User: How can an antibody grip a site made mostly of loops, where prolines and glycines offer few chemical handles? My target is a bacterial PAAR domain-containing protein.

Target: MPGTVLHTGTIASCPHGGILTVVKTTSPRVSVSYMPVAVLTDQGLVAGCAFTLPDGKPQPCVTTRWIAAATRIRVNGQPVLINPVTALCLSAEQIPGGPPIIAASQSRVMGT

Starting Fv: VH: QVQLQQSGPDVVRPGVSVKISCKGSGYTFTDYFMHWVKQSHAKSLEWIGVIRPSKGKTKYNQKFKGKAAITVDKSSSTAYLELARLTSEDSAIYYCASEDYRYGDVYWGQGTSVTVSS VL: DIVLTQSPATLSVTPGDSVSLSCRASQTVHKKLHWYQQKSHESPRLLIKYAKKLASGIPSRFSGSGSGTDFTLSINSVETEDFGMYFCQQNYRNPYTFGAGTKLELK

Here is the predicted structure of the unmutated complex.
Amino acid sequence: MPGTVLHTGTIASCPHGGILTVVKTTSPRVSVSYMPVAVLTDQGLVAGCAFTLPDGKPQPCVTTRWIAAATRIRVNGQPVLINPVTALCLSAEQIPGGPPIIAASQSRVMGT
Amino acid sequence: QVQLQQSGPDVVRPGVSVKISCKGSGYTFTDYFMHWVKQSHAKSLEWIGVIRPSKGKTKYNQKFKGKAAITVDKSSSTAYLELARLTSEDSAIYYCASEDYRYGDVYWGQGTSVTVSS
Amino acid sequence: DIVLTQSPATLSVTPGDSVSLSCRASQTVHKKLHWYQQKSHESPRLLIKYAKKLASGIPSRFSGSGSGTDFTLSINSVETEDFGMYFCQQNYRNPYTFGAGTKLELK
């Protein structure tokens, strides 16, 4: 299935309304719409999440873990992230709180 | 493979209590939240409450406070729903549902029919 | 309490038709809106989680969309096994609530 390529300007959230921002961990070499392309090793940061567990215990999302990426497209040897993405939003304790949600397709590049 | 096996149907008279069991298998019982859900004859679904099995902490829908009590026995991987002072309005199918909140997966028991007959 | 209003109450269709089911929340639930199927005499089955993510083992003819207050479940090319009740459910706020359901039936 082809999907849209993620980049540092991709609009995304955790399932609880927290704002997800993709941050490059290496120098960018490829861009979409002036935004460096996101790869498997890049960090997702979540701000403003107010998630609580069903029993009321606070467990806000703060980061992401990217699990799957494109099979054919690489930048600096790393697989490119494509939507639909397989990933998790994580608490500070590295506990999953649900998948990231890509709100809109902002990429002009499709990949597999 | 996650499986939830509920106790069999109950036919009871008004005013008594009933206790429904839900035995979980195929997963680590204390890692998931256990919910209970009522489905009345009119097909409406109502969330009763939830228990965190590792700590026994509960949260209830306020509509069911005083009616329902949720407990667990960790050693037998079994959750319980006790319904007190039954009336005809309590006649329903009761489901347990185990939630892996990390991934949003939810697994349901087969349901337990409770019939309150006068 | 967050009220979930499903429409229509009943959809009568022929196998092969494509349909859309609506769920509207009385206040935002962000993406914490999930869809269940319940066939006659069975327990509910999770179809869509977080508004748009397919649950494990669910055919790709099912899809979900929406965020906040307006949500849609779509079935592309209905099969005979799809007839039954469909419920939306929110777990953003206590108490968790369900819609009254949409019945999908053979025309």
């Amino acid at each position: 299935m082809p999907g849209t390529v993620l980049h540092t300007g991709t609009i995304a959230s955790c399932p609880h309304g927290g704002i997800l921002t993709v941050v490059k961990t290496t120098s960018p070499r490829v861009s979409v719409s002036y935004m460096p392309v996101a790869v498997l090793t890049d960090q997702g940061l979540v701000a403003g999440c107010a998630f609580t567990l069903p029993d009321g215990k606070p467990q806000p999302c703060v980061t992401t873990r990217w699990i799957a990426a494109a099979t054919r497209i690489r930048v600096n040897g790393q697989p490119v992230l494509i939507n639909p993405v397989t990933a998790l939003c994580l608490s500070a304790e590295q506990i999953p709180g649900g998948p990231p949600i890509i709100a809109a397709s902002q990429s002009r590049v499709m990949g597999t | 493979q996650v499986q939830l096996q509920q106790s069999g149907p109950d036919v009871v008279r008004p005013g008594v209590s009933v206790k429904i069991s839900c035995k979980g298998s195929g997963y680590t019982f204390t890692d998931y939240f256990m919910h209970w859900v009522k489905q009345s004859h009119a097909k409406s679904l109502e969330w009763i409450g939830v228990i965190r099995p590792s700590k026994g902490k509960t949260k209830y829908n306020q509509k069911f406070k005083g009616k329902a009590a949720i407990t667990v026995d960790k050693s037998s991987s079994t959750a319980y729903l006790e319904l007190a002072r039954l009336t005809s309005e309590d006649s329903a199918i009761y489901y347990c549902a185990s939630e892996d909140y990390r991934y949003g997966d939810v697994y349901w028991g087969q349901g337990t029919s409770v019939t309150v007959s006068s | 309490d967050i009220v979930l209003t499903q429409s229509p109450a009943t959809l009568s269709v022929t196998p092969g038709d494509s349909v859309s089911l609506s769920c509207r929340a009385s206040q935002t639930v962000h993406k914490k809106l999930h869809w269940y199927q319940q066939k006659s005499h069975e327990s509910p089955r999770l179809l869509i989680k977080y508004a748009k993510k397919l649950a494990s083992g669910i055919p790709s003819r099912f899809s979900g969309s929406g965020s906040g207050t307006d949500f849609t479940l779509s079935i592309n090319s209905v099969e005979t096994e799809d007839f039954g009740m469909y419920f939306c459910q929110q777990n953003y706020r206590n108490p968790y609530t369900f819609g009254a359901g949409t019945k999908l039936e053979l025309k």

Model: It has nonpolar surfaces, backbone groups and a few charges to work with. All structures and binding effects here are computed predictions, not laboratory measurements. Numbering is sequential along each chain; antibody residues are marked heavy or light, and the rest are the target's.

User: Heavy R102 rests on target P96 and shares a backbone hydrogen bond with G98. What verdict would you give heavy R102H?

Model: Unfavourable; predicted binding goes down. The histidine cannot be placed reliably, so contacts offer no explanation. The starting design remains the baseline.

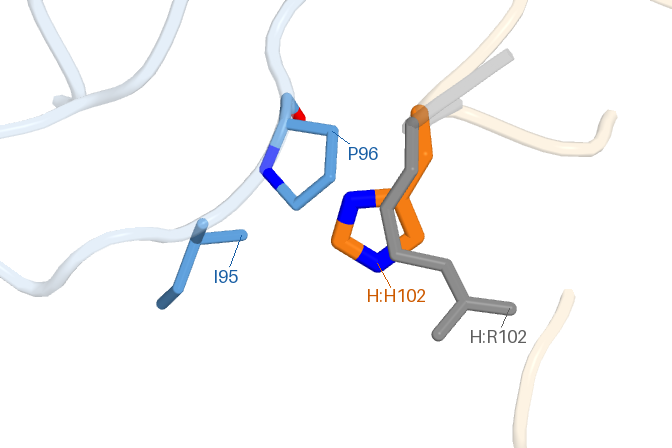
Heavy R102H near I95 and P96, with the old side chain gray, the new orange and the target blue. The close-ups each come from a single predicted structure, whose polar contacts are dashed; the text goes by what most predictions agree on, which may be fewer bonds.

User: Light R93 and light N94 have no stable target contacts. Would light R93K with light N94T bind any differently?

Model: Yes, more strongly in the prediction, making this the baseline. Light K93 stays free, light T94 grazes P54, and light Y96 now meets that proline, while heavy R52 loses its packing on D55. The loop may sit better around P54, but neither mutation can be credited alone.

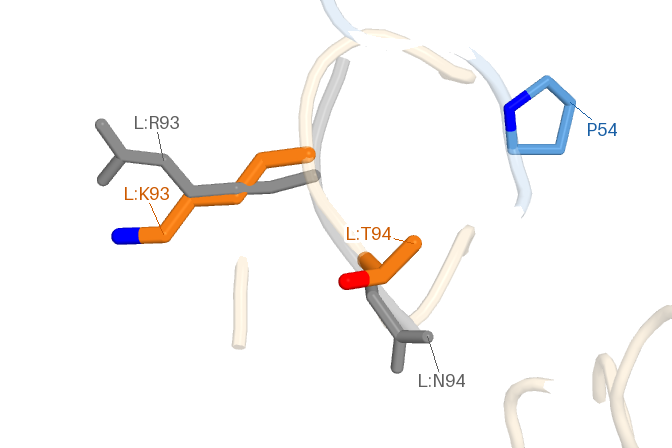
Light N94T and light R93K with target P54.

User: Light Y50 lies against P15 and P99. True or false: light Y50F would outperform the baseline.

Model: False, the two are predicted to tie, so tyrosine stays. Phenylalanine covers both prolines too, suggesting that the hydroxyl adds little.

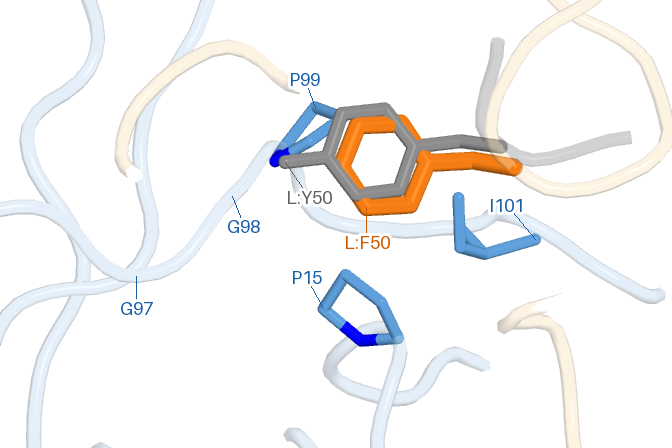
Light Y50F beside target P15 and P99.

User: Light K31 touches P15 and I101, with a backbone hydrogen bond to P15. What is the expected outcome of light K31H?

Model: Probably improved binding, and it joins the baseline. Histidine makes the same contacts, so they don't explain the gain. Its compact ring may suit that nonpolar patch better than a flexible, charged lysine.

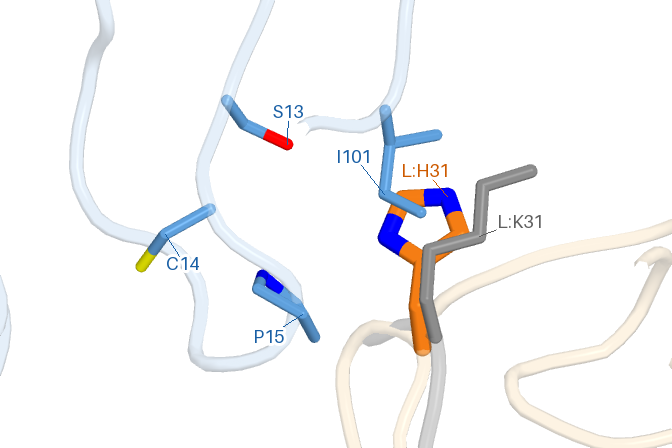
Light K31H beside target P15 and I101.

User: Back to light Y50, on P15 and P99. Light Y50S would impair recognition. True?

Model: True, predicted recognition is severely impaired. Serine has no lasting contact, light K32 comes off P15, and light K53 comes off P99. Since phenylalanine is tolerated, the ring probably matters, giving the prolines a flat face and supporting its neighbours.

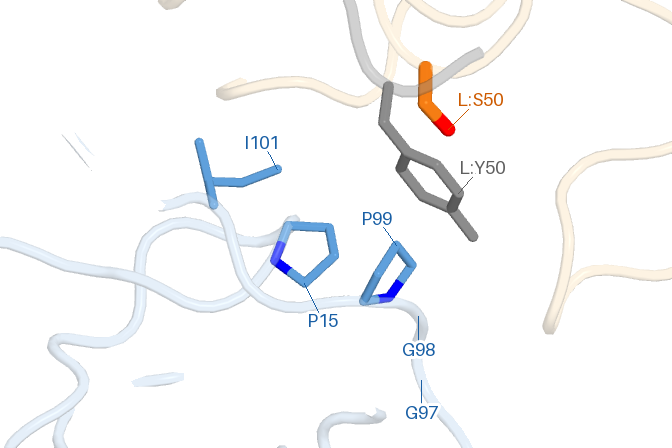
Light Y50S near target P15 and P99.

User: Light K52 hydrogen-bonds to the I102 backbone, light K53 meets P99, light Y92 grazes H16, and light T94 grazes P54. How does a candidate with light K52S, K53M, Y92G and T94N fare?

Model: It is predicted to fare far worse. Light S52 and G92 lose touch with the target, while light M53 and N94 keep their positions' contacts. Light Y50 gains I101, but heavy H35 leaves P54. Lost contacts and glycine's flexibility could both contribute.

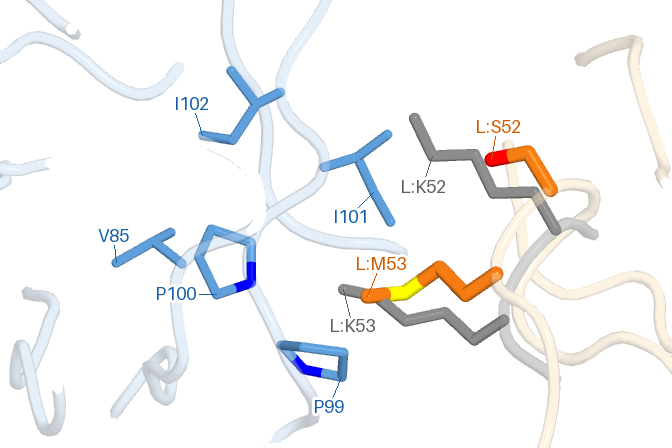
Light K53M and K52S near target P99 and I102.

User: Heavy K57 leans on D55, and heavy Y101 on L53 and I95. Your verdict on heavy K57H with Y101I?

Model: Neutral; predicted binding is flat, and neither is kept. Heavy H57 touches and hydrogen-bonds to D55, heavy I101 meets P54, and light Y92 settles on H16. Heavy R52 trades its D55 salt bridge for packing, and heavy R102 loses its bond to G98. Gains and losses plausibly cancel.

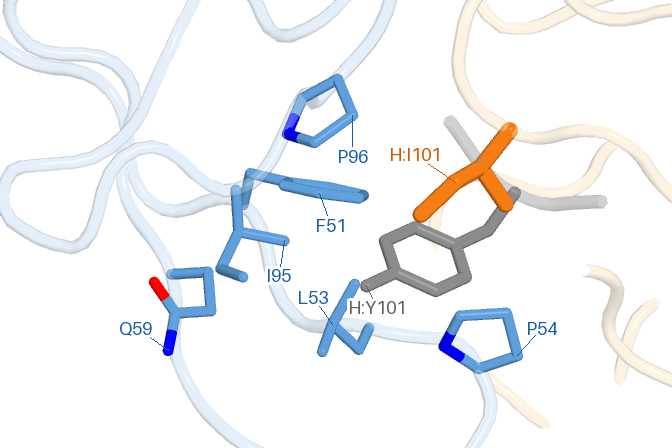
Heavy Y101I among target L53, P54 and I95.

User: Light K53 sits on P99. Would light K53I change binding?

Model: No, essentially no change is predicted, so lysine stays. Isoleucine also sits on P99, suggesting that this contact needs hydrocarbon more than charge.

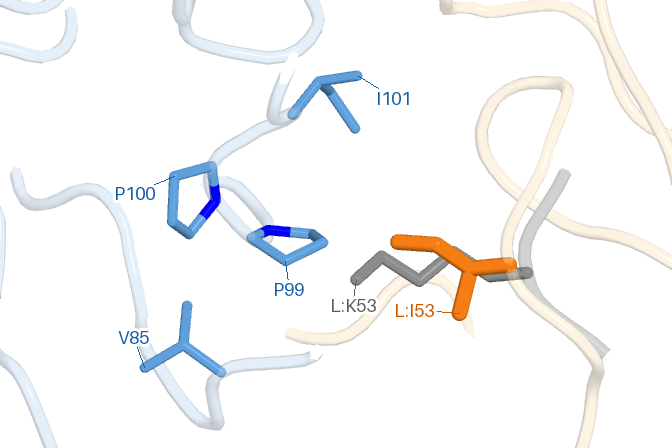
Light K53I beside target P99.

User: Light Y50 still contacts P15 and P99. True or false: light Y50F would outperform the baseline now that it carries light H31.

Model: False, they are expected to tie, and the baseline stands. Phenylalanine keeps both prolines and adds G98, apparently too little to matter.

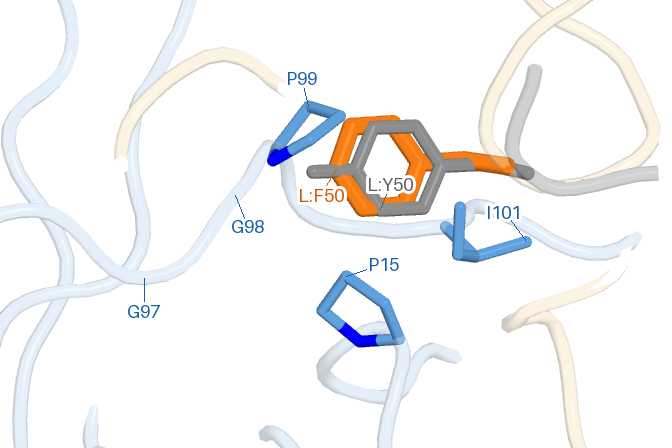
Light Y50F with target P15, G98 and P99.

User: Heavy K57 touches D55, heavy E99 skims P54, light Y50 covers P15 and P99, and light K53 meets P99. What do you expect from heavy K57R and E99D with light Y50F and K53I?

Model: Probably improved binding; all four enter the baseline. Heavy R57 adds a salt bridge to D55, heavy D99 still skims P54, light F50 adds G98, and light I53 keeps P99. Heavy R52 also packs against D55, heavy Y101 hydrogen-bonds to Q59, and heavy R102 reaches I95. Each light mutation is neutral alone, so arginine pairing with the carboxylate is a plausible cause, though it is not isolated.

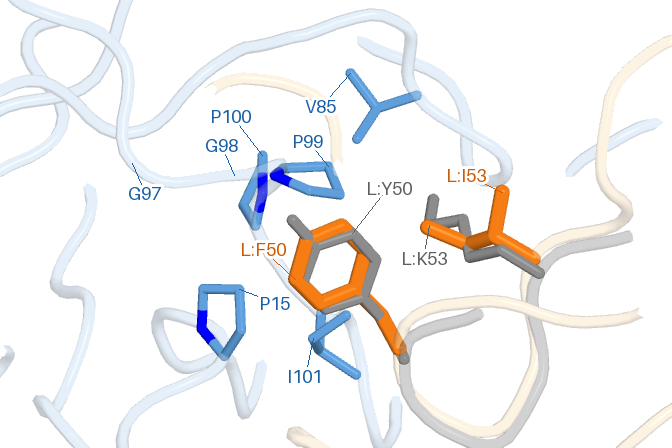
Light Y50F and K53I near target P15, G98 and P99.

User: Heavy R57 pairs with D55, heavy Y103 rests on L88, and heavy D99 and light Y92 brush P54 and H16 respectively. Heavy R57L, D99Y and Y103F with light Y92R would impair recognition. True?

Model: True, modelled recognition is impaired. Heavy F103 keeps L88, but heavy L57 hardly reaches D55, heavy Y99 and light R92 find no partner, and heavy Y101 loses Q59. Leucine cannot form the salt bridge, which may be part of the cost.

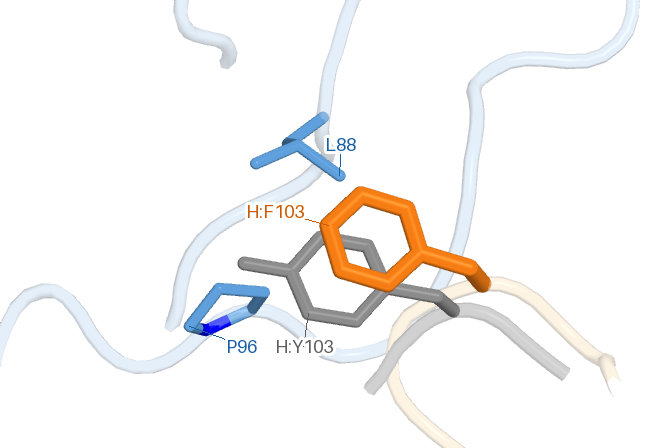
Heavy Y103F near target L88 and P96.

User: Besides heavy R57 on D55, heavy Y101 contacts F51, L53, Q59 and I95; heavy R102 contacts I95, P96 and G98; and light F50 covers P15, G98 and P99. How do heavy R57Y, Y101F and R102L fare with light F50L?

Model: Much worse, by prediction. Heavy Y57 touches D55 without a salt bridge, heavy F101 meets L53 and P96 without bonding to Q59, and heavy L102 meets L88 and P96. Light L50 touches P15, P99 and I101, while light I53 loses P99. Nonpolar contacts seemingly fail to replace the lost polar bonds and light-chain ring.

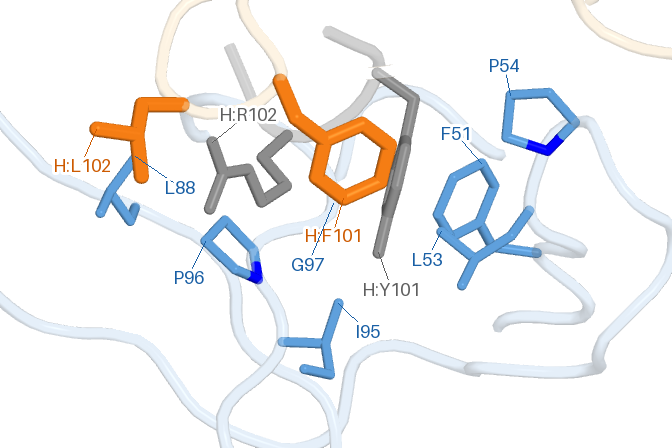
Heavy Y101F and R102L among target L53, L88 and P96.

User: Heavy Y32 and heavy K55 lack steady contacts, light F50 covers P15, G98 and P99, and light K52 touches I101 and bonds to I102. Your verdict on heavy Y32H and K55S with light F50Y and K52S?

Model: Neutral; computed binding is flat, so none is kept. The heavy replacements stay unengaged, light Y50 keeps the prolines, and light S52 loses both contacts. Heavy Y101 also loses Q59, so neither hydrogen bond looks essential.

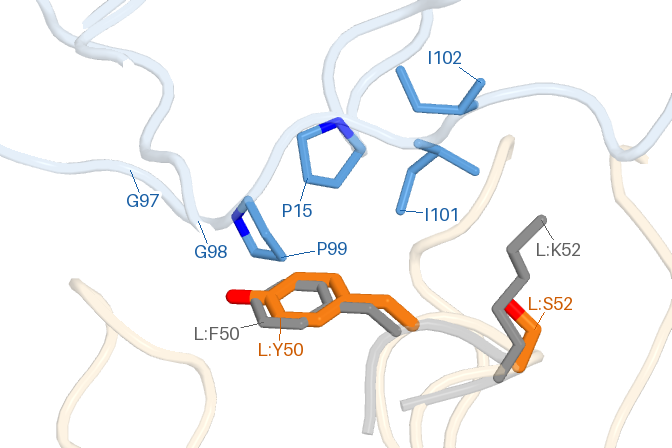
Light F50Y and K52S near target P15, P99 and I102.

User: Would light K52L alone, at that contact with I101 and I102, bind any differently?

Model: No, essentially the same in the prediction, and the baseline holds. Leucine keeps I101 but loses the bond to I102, again suggesting that this bond is worth little.

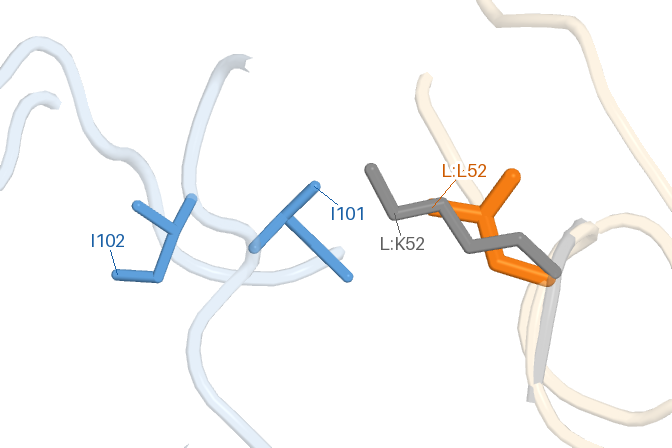
Light K52L beside target I101 and I102.

User: Light V29 grazes P15, light H31 holds P15 and I101, light F50 covers P15, G98 and P99, and light T94 skims P54. True or false: light V29I, H31I, F50I and T94K together would outperform the baseline.

Model: False, they are predicted to underperform badly. Light I29 still grazes P15, and light K94 gains hydrogen bonds to T52 and L53. However, light I31 loses the backbone bond to P15 while adding P99, and light I50 only brushes P99. Disruption around these prolines probably outweighs the new bonds.

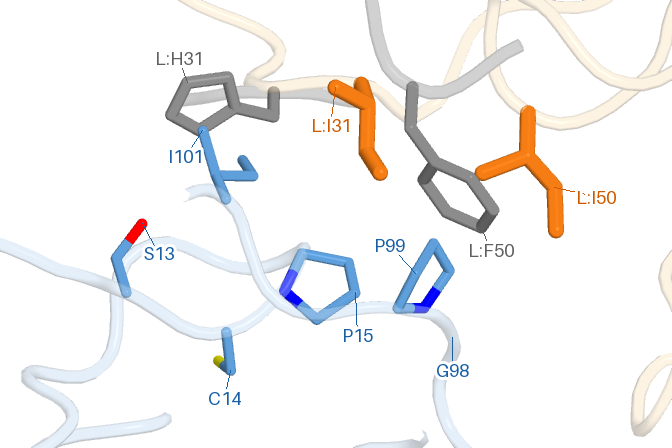
Light H31I and F50I near target P15, P99 and I101.

User: Heavy R52 forms a salt bridge with D55 near target K57, heavy Y103 meets L88, light I53 meets P99, and light Y96 meets P54. What do you expect from heavy R52T and Y103T with light I53L and Y96G?

Model: Probably greatly diminished binding. Heavy T52 hydrogen-bonds to D55 and light L53 keeps P99, but heavy T103 and light G96 disengage, and heavy Y101 loses F51 and Q59. Removing aromatic packing along with a salt bridge is the likely cost, though their shares are unknown.

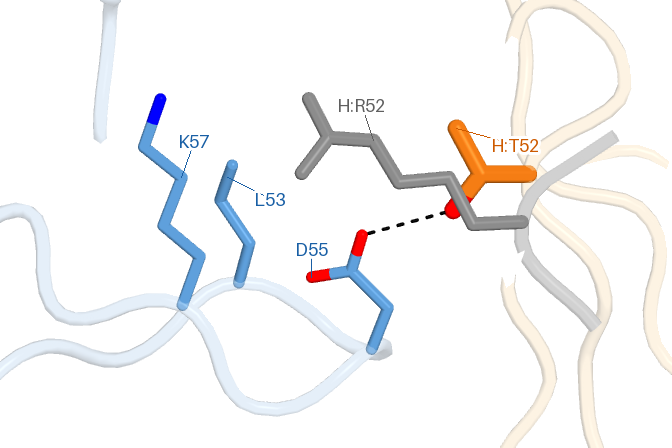
Heavy R52T near target L53, D55 and K57.

User: Which candidate is best overall?

Model: The one carrying heavy K57R and E99D with light K31H, Y50F, K53I, R93K and N94T. It is predicted to bind far better than the start, with a confidently modelled interface.

Sequence: VH: QVQLQQSGPDVVRPGVSVKISCKGSGYTFTDYFMHWVKQSHAKSLEWIGVIRPSKGRTKYNQKFKGKAAITVDKSSSTAYLELARLTSEDSAIYYCASDDYRYGDVYWGQGTSVTVSS VL: DIVLTQSPATLSVTPGDSVSLSCRASQTVHHKLHWYQQKSHESPRLLIKFAKILASGIPSRFSGSGSGTDFTLSINSVETEDFGMYFCQQNYKTPYTFGAGTKLELK

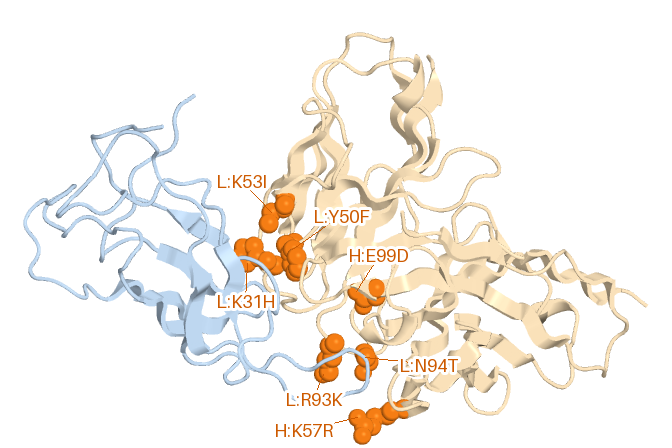
The whole final complex, with the target pale blue, the binder pale orange and changed side chains as orange spheres.

User: What does this target want from a binder?

Model: The predictions favour rings against its prolines: phenylalanine or tyrosine at light 50 over P15 and P99, and histidine at light 31 by P15 and I101. In the best design, light Y96 and heavy F33, H35 and V50 surround P54, though those heavy positions are untested. Arginines at heavy 52 and 57 seem to suit D55, and tyrosines at heavy 101 and 103 cover L53 and L88, but that evidence comes from combined mutations. Light 52 and 53 accept either lysine or a branched nonpolar side chain.

The predictions argue against serine at light 50 and histidine in place of heavy R102. Less certainly, they disfavour aliphatic residues at light 50, shrinking interface tyrosines to glycine or threonine, and giving up the salt bridges to D55.